Substitutions in a minibinder against a Rhodoferax hemerythrin domain

The target is a hemerythrin domain-containing protein from Rhodoferax sp.: MIDHHHEEERDLFPAVLAASSPGAEYDKVQRIVNRLTAEHREIEAIWRELEPAVHQLAKRKPATIDGVAVASLVQKYQAHAQFEEETFLPLSALILGRRDGKMALLGLALHMRHVLRAAKRGLRRS

The starting binder has 63 residues: DRFRRLLFRLLRGYRRVRRFYRRRIRRTRSRRTRARLRLMKYEAEIVYIEAFLEILLEYANNQ

This is the structural model for those sequences.
């Protein structure tokens, strides 16, 4: 989780900003990136509360998971991911692909993402 | 137990996806193409993170 956020902030966000047109597009990407970064810190704070217990369970040791903290983390991450899916990901794909006609590829990538989410729901149920 | 089995299955898939994209990014010289690959990697990683959080919530609700 934390590696995912740090790589995004270190590598992906600067690349999208650098590819953005100066002015309105750049400012919009900057606002989105700032919001995502703030959400990462909130999500990471809750995760730090849960991480010790999760590590104990992974080691076959008994541990109680704080259900309230997990519910909060799930809600915050789902809202964060939804915002990314609705705003950052489509805009970034447009910016990074516009010279090559990559709009069709963005549609496919978003479709494949939905397929993978459905598959992970099956994993949860098993 | 079931939680541990699902956790390690998800971790393996997550590591495989990261390795797949890191390898391709390393071989690509174009800055814009590398950035597109990083976007795809990020999208794929979200799927595994959401799956992990779902199994964690289920565990917490049934402990």
């Amino acid at each position: 989780m934390i590696d995912h956020h740090h790589e995004e902030e270190r590598d992906l966000f600067p690349a999208v900003l650098a590819a953005s047109s100066p002015g309105a597009e750049y400012d919009k990407v900057q606002r989105i990136v700032n919001r995502l970064t703030a959400e990462h810190r909130e999500i990471e704070a809750i995760w730090r509360e849960l991480e010790p217990a999760v590590h104990q369970l992974a080691k076959r040791k008994p541990a109680t998971i704080d259900g309230v903290a997990v519910a909060s983390l799930v809600q915050k991450y789902q809202a964060h991911a939804q915002f990314e899916e609705e705003t950052f990901l489509p805009l970034s794909a447009l910016i990074l692909g516009r010279r090559d006609g990559k709009m069709a590829l963005l549609g496919l990538a978003l479709h494949m993402r939905h397929v993978l989410r459905a598959a992970k729901r099956g994993l949860r149920r098993s | 137990d079931r939680f541990r089995r699902l956790l390690f299955r998800l971790l393996r898939g997550y590591r495989r996806v990261r390795r797949f994209y890191r390898r391709r990014i390393r071989r690509t010289r174009s800055r814009r193409t590398r950035a597109r690959l990083r976007l795809m990697k990020y999208e794929a990683e979200i799927v595994y993170i959401e799956a992990f959080l779902e199994i964690l919530l289920e565990y917490a609700n049934n402990q």

The binder has two helices, and the second makes most of the contacts. It runs from an acidic part of the target, around Glu7, Glu8 and Glu84, past His4 and Tyr77, to a hydrophobic patch that includes Trp47, Val54, Ile65 and Val70. All structures and changes in binding here are predictions, not measurements. Each candidate is built on the best design so far, the baseline, and its substitutions are kept only if it ranks better.

The first candidate, E50F with L57Y, leaves predicted binding about unchanged. Binder Phe50 gives up a salt bridge to target Arg117 for broader contact with Tyr77, Gln78, Ala81 and Met112, perhaps an even trade. Binder Tyr57 covers the same residues as the leucine.

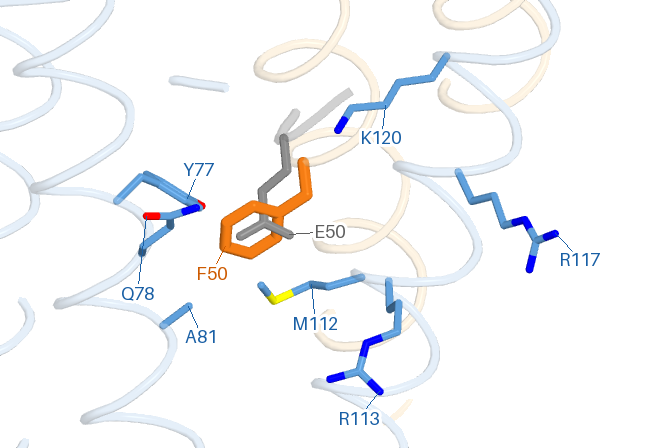
E50F is shown with the old side chain gray, the new one orange, and target residues, including Tyr77 and Arg117, blue. In every panel, a dashed line is a polar contact in that particular model; the text goes by what most predictions agree on, which may be fewer bonds.

R38I with V47R outperforms the start in silico and becomes the baseline. Binder position 38 loses its salt bridge to target Asp11, and position 47 leaves target Leu116. The new side chains only graze the target, but the pose shifts, bringing binder Glu43 and Ile46 against target Glu85. The benefit may lie in that repositioning.

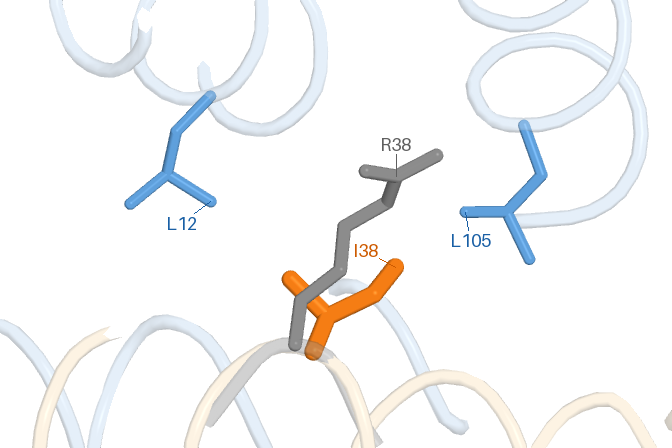
R38I is shown near target Leu12 and Leu105, with the old binder laid onto the new pose.

Y42S, E45Q and I46L together rank worse. Binder Tyr42 lay against target His4, Glu8 and Leu12, whereas serine reaches only Glu8, and the pose moves. Losing the ring is a plausible cost, though the other substitutions may contribute.

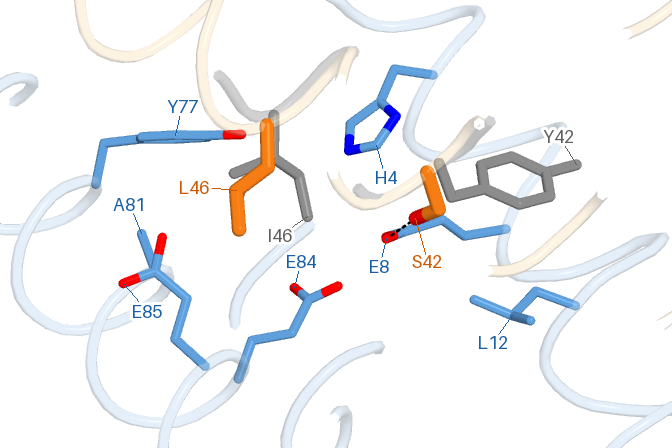
I46L and Y42S are overlaid near target Glu8, Tyr77 and Glu85.

With E50V, Y59F and Q63R, predicted binding is reduced. Binder Val50 and Phe59 preserve the earlier packing, but Arg63 loses the glutamine's hydrogen bond to the backbone of target Ile65, which may loosen the binder's tail.

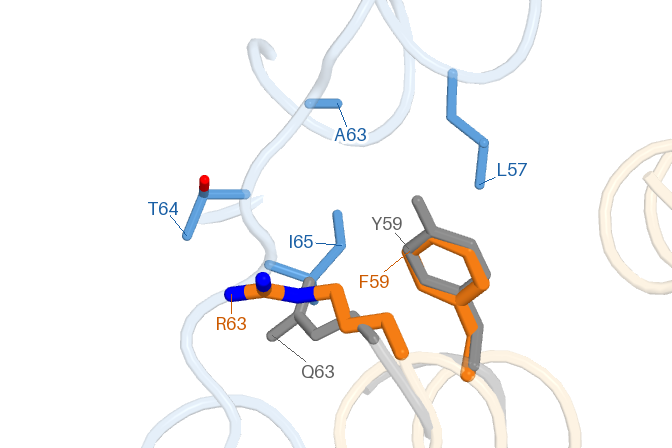
Y59F and Q63R appear beside target Leu57, Thr64 and Ile65.

The combination of M40E, I49T and L53F is predicted to boost binding and becomes the baseline. Binder Thr49 keeps the isoleucine's neighbours, and its hydroxyl allows a hydrogen bond to the backbone of target Met1. Binder Phe53 retains target Leu73 and Tyr77 and exchanges Met1 for Ile2 and Trp47, a setting suited to an aromatic ring. Binder position 40 has no stable contact before or after, so the other two are the likelier contributors, though neither is tested alone.

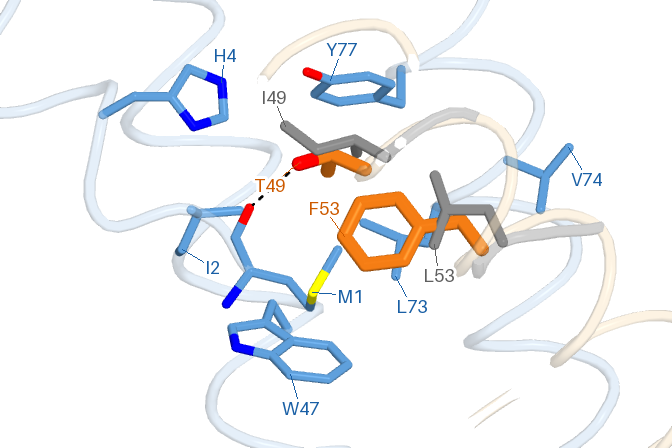
L53F and I49T are shown among target Met1, Ile2, Trp47 and Tyr77.

Y42R, E45Q and F52L underperform this baseline in silico. Binder Arg42 forms salt bridges to target Glu8 and Glu84 but leaves Leu12, while binder Leu52 falls short of target Val54, and the pose shifts. Charge pairing apparently does not make up for the lost aromatic packing.

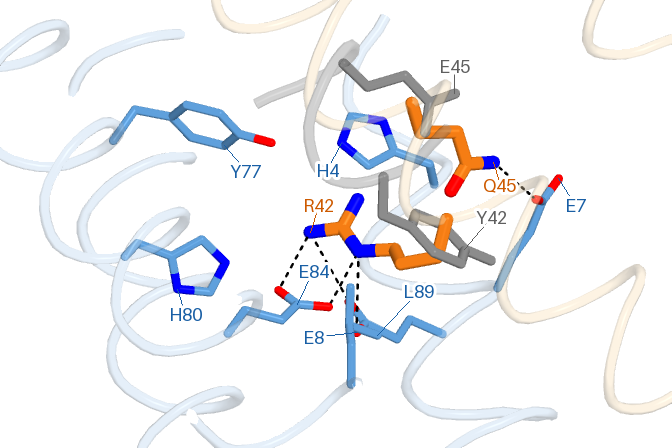
Y42R and E45Q are drawn with target His4, Glu7, Glu8 and Glu84.

A candidate carrying E45K, F52W and L57I is expected to reduce affinity. Binder Lys45 replaces a like-charge approach to target Glu7 with a salt bridge to Glu8, and the other new side chains keep their partners. The pose shifts, but these local contacts do not explain the decline.

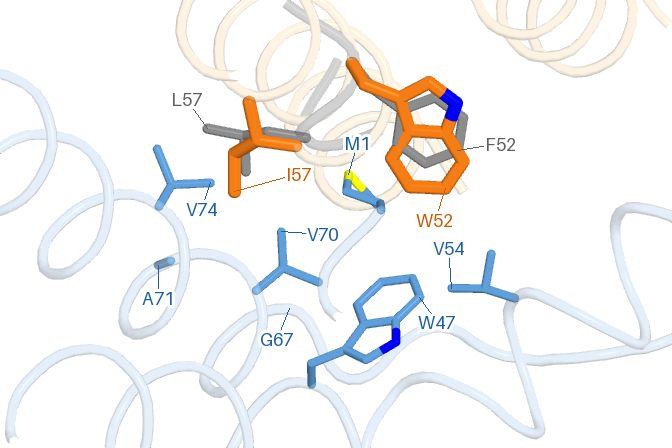
L57I and F52W are overlaid beside target Trp47, Val54 and Val70.

R18E with R32Q ranks worse. Binder Arg18 formed a salt bridge with target Glu7, and glutamate puts a negative charge there instead. That repulsion seems a likelier cause than binder Gln32 settling against target Gly97.

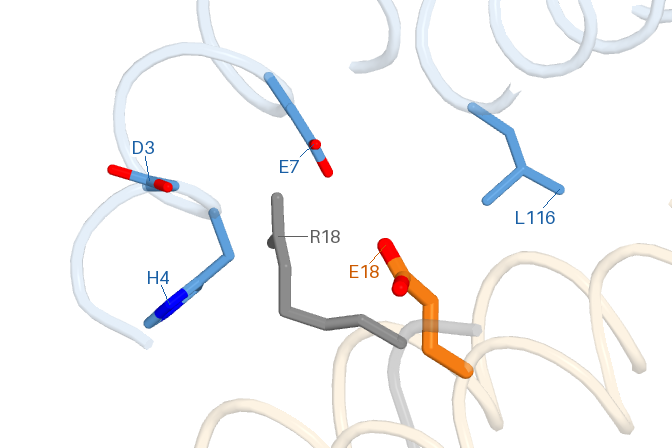
R18E is shown near target Asp3, His4 and Glu7.

After Y14V and L39V, predicted binding is essentially unchanged. Binder Val39 stays on target Ser92 and Ala93, swapping Leu12 for Leu89. Binder Val14 loses the tyrosine's hydrogen bonds to target Met1, Asp3 and His4. Those bonds may be worth little, or be offset by a restored bond from binder Arg4 to the backbone of target Ala58.

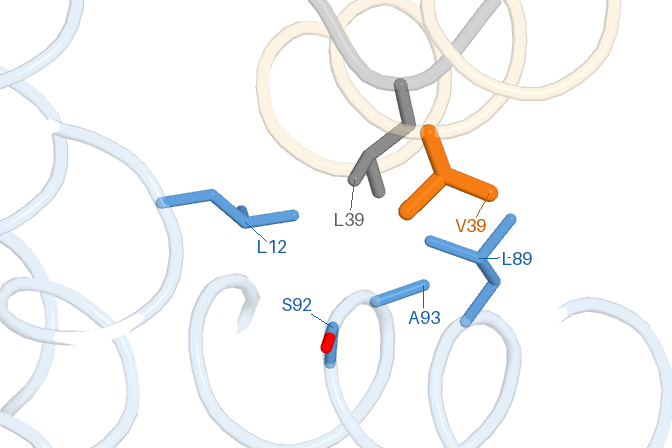
L39V appears among target Leu12, Leu89, Ser92 and Ala93.

R18K with E43R ranks about level with the baseline. Binder Lys18 pairs with target Asp3 as well as Glu7, and binder Arg43 turns a like-charge contact with target Glu85 into a salt bridge. Such pairs may gain little because water competes for the charges.

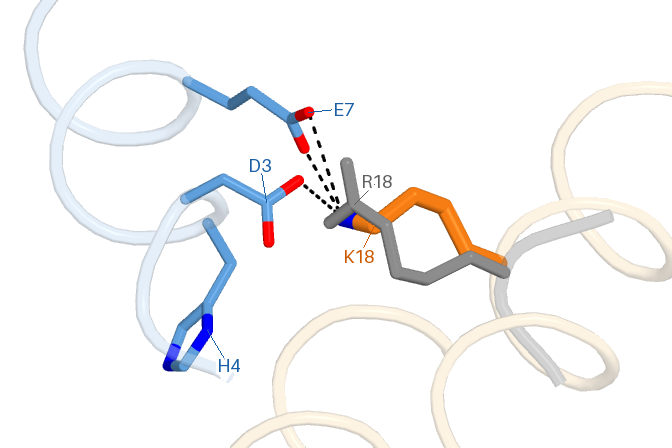
R18K is drawn beside target Asp3, His4 and Glu7.

R47K, E54I and L56I make no clear difference in silico. Binder position 47 loses a salt bridge to target Glu85, and position 54 a hydrogen bond to target Gln78. Binder Ile56 holds the leucine's hydrophobic contacts and adds target Trp47, which may compensate.

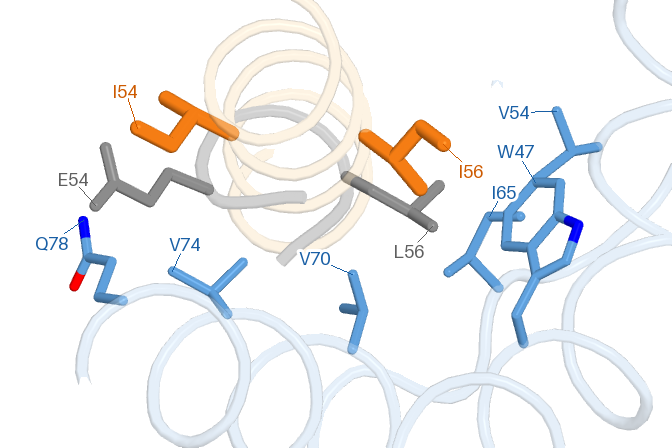
L56I and E54I are shown with target Trp47, Val54, Ile65 and Gln78.

R32A with L56K is predicted to diminish binding severely. No reliable bound structure emerges, so only the old contacts offer a clue. Binder Arg32 merely brushed target Gly97, whereas binder Leu56 nestled among target Val54, Ile65 and Val70. Forcing a charge into that nonpolar patch is the probable cause.

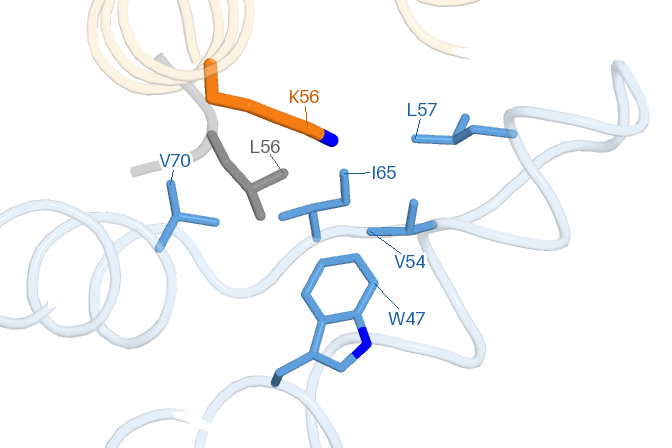
L56K is drawn with target Val54, Ile65 and Val70.

The pair R4Q and Y14H underperforms in silico. Binder His14 touches target Met1 without the tyrosine's hydrogen bonds, while binder Gln4 removes a positive charge near target Arg60 and bonds to the backbone of target Leu57. Since valine was tolerated at position 14 in another combination, losing the tyrosine is not a sufficient explanation.

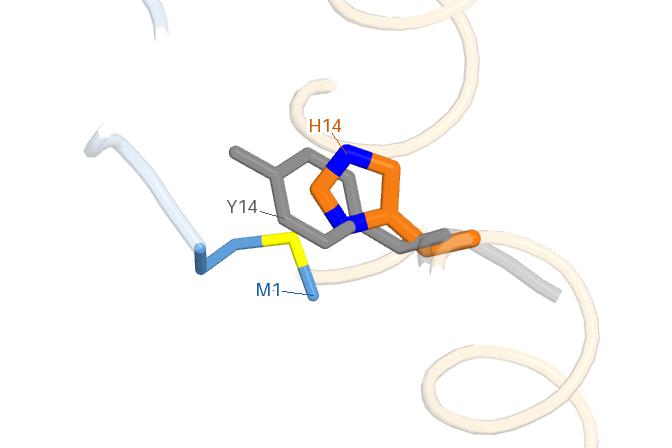
Y14H is overlaid next to target Met1.

For E45W with F52L, predicted binding is reduced. Binder Trp45 lies against target His4 and Glu7, binder Leu52 again loses target Val54, and the pose shifts. Either the added bulk or the lost reach could be responsible.

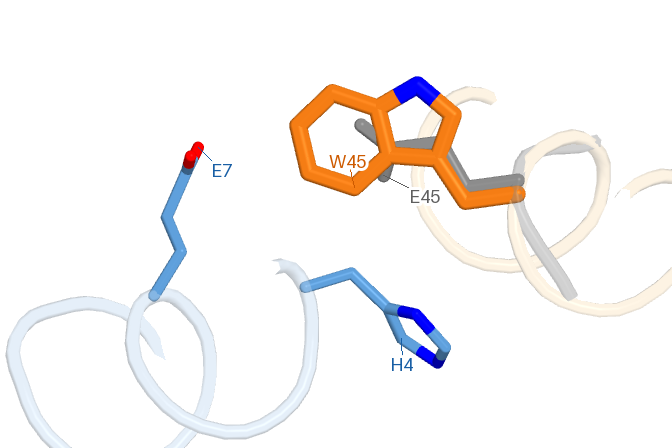
E45W is overlaid beside target His4 and Glu7.

R22N, I46L and F53L rank worse as a set. Binder Leu46 keeps the isoleucine's partners, but Asn22 loses the salt bridge to target Glu7, and binder Leu53 gives up target Ile2 and Trp47 while gaining Val74. This fits a useful role for the phenylalanine without isolating it.

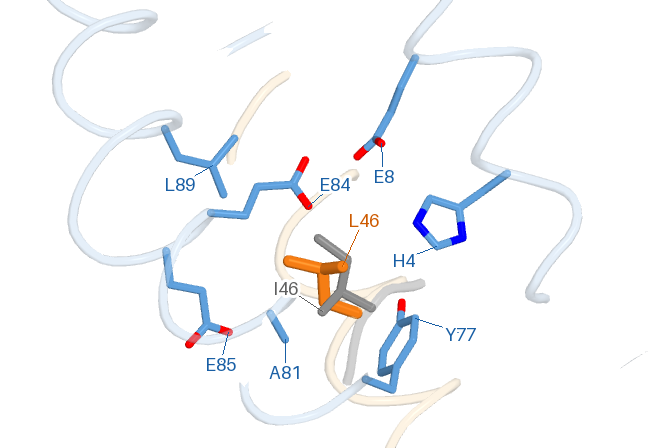
I46L appears among target Tyr77, Ala81, Glu84 and Glu85.

Introducing I46T and E54K is expected to reduce affinity. Binder Thr46 hydrogen-bonds to target Glu84 but no longer rests against Glu85, and binder Lys54 loses the hydrogen bond to target Gln78. That bond was lost earlier without a net penalty, which casts suspicion on the smaller, more polar residue at 46.

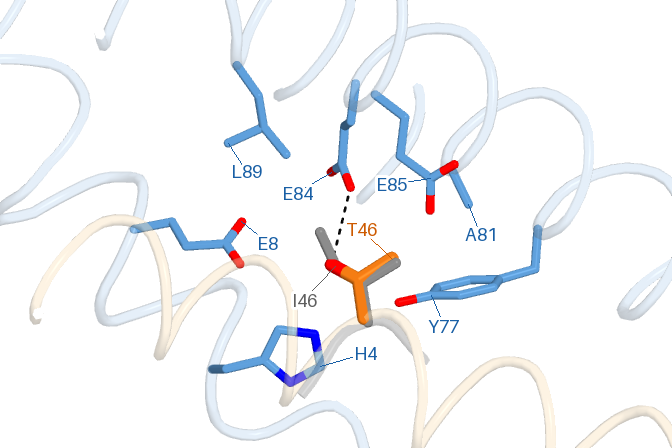
I46T is shown with target Tyr77, Ala81, Glu84 and Glu85.

L39F with E43I underperforms in silico. Binder Phe39 trades target Leu12 for Leu89 and Met103, and binder Ile43 leaves target Glu85 for Leu89 and Leu110. Meanwhile binder Tyr42 loses target His4 and Glu7, so the new hydrophobic contacts may come at the expense of neighbouring ones.

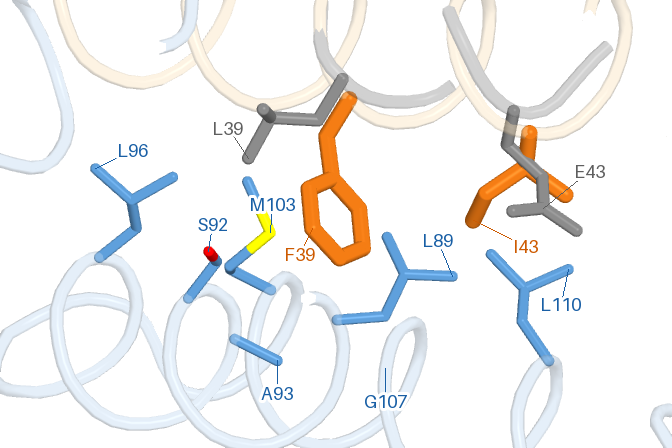
L39F and E43I are overlaid near target Leu89, Met103 and Leu110.

The best design carries R38I, M40E, V47R, I49T and L53F, and ranks far better than the start in silico: DRFRRLLFRLLRGYRRVRRFYRRRIRRTRSRRTRARLILEKYEAEIRYTEAFFEILLEYANNQ

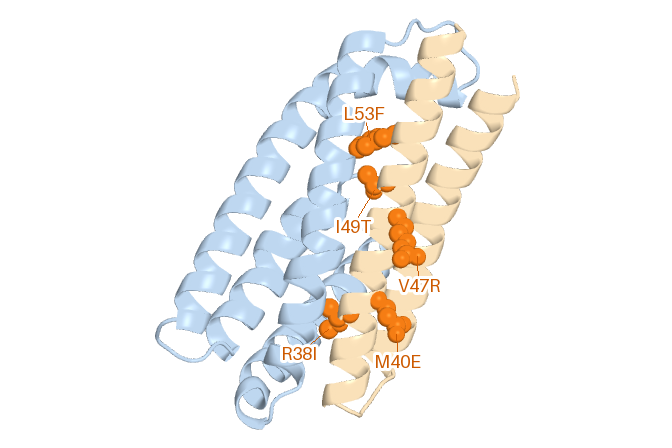
The final complex is shown with the target pale blue, the binder pale orange and the substituted side chains as orange spheres.

The predictions favor a second helix that is nonpolar where it meets the target's hydrophobic patch: phenylalanines at binder positions 52 and 53 against target Trp47, and leucine or isoleucine at binder position 56. Near the target's N-terminus and Tyr77, they favor binder Tyr42, Ile46 and a hydrogen-bonding Thr49. Positive side chains at binder positions 18 and 22 suit target Glu7, binder Gln63 supplies a backbone contact at the tail, and Ile38 with Arg47 is favored as a pair. Because the substitutions come in groups, each single-position preference remains an inference.

The chief thing to avoid appears to be a charge at binder position 56, followed by an acid at 18 or the loss of the rings at 42, 52 and 53. Extra salt bridges do not reliably improve predicted binding, so they are a poor reason to disturb existing packing.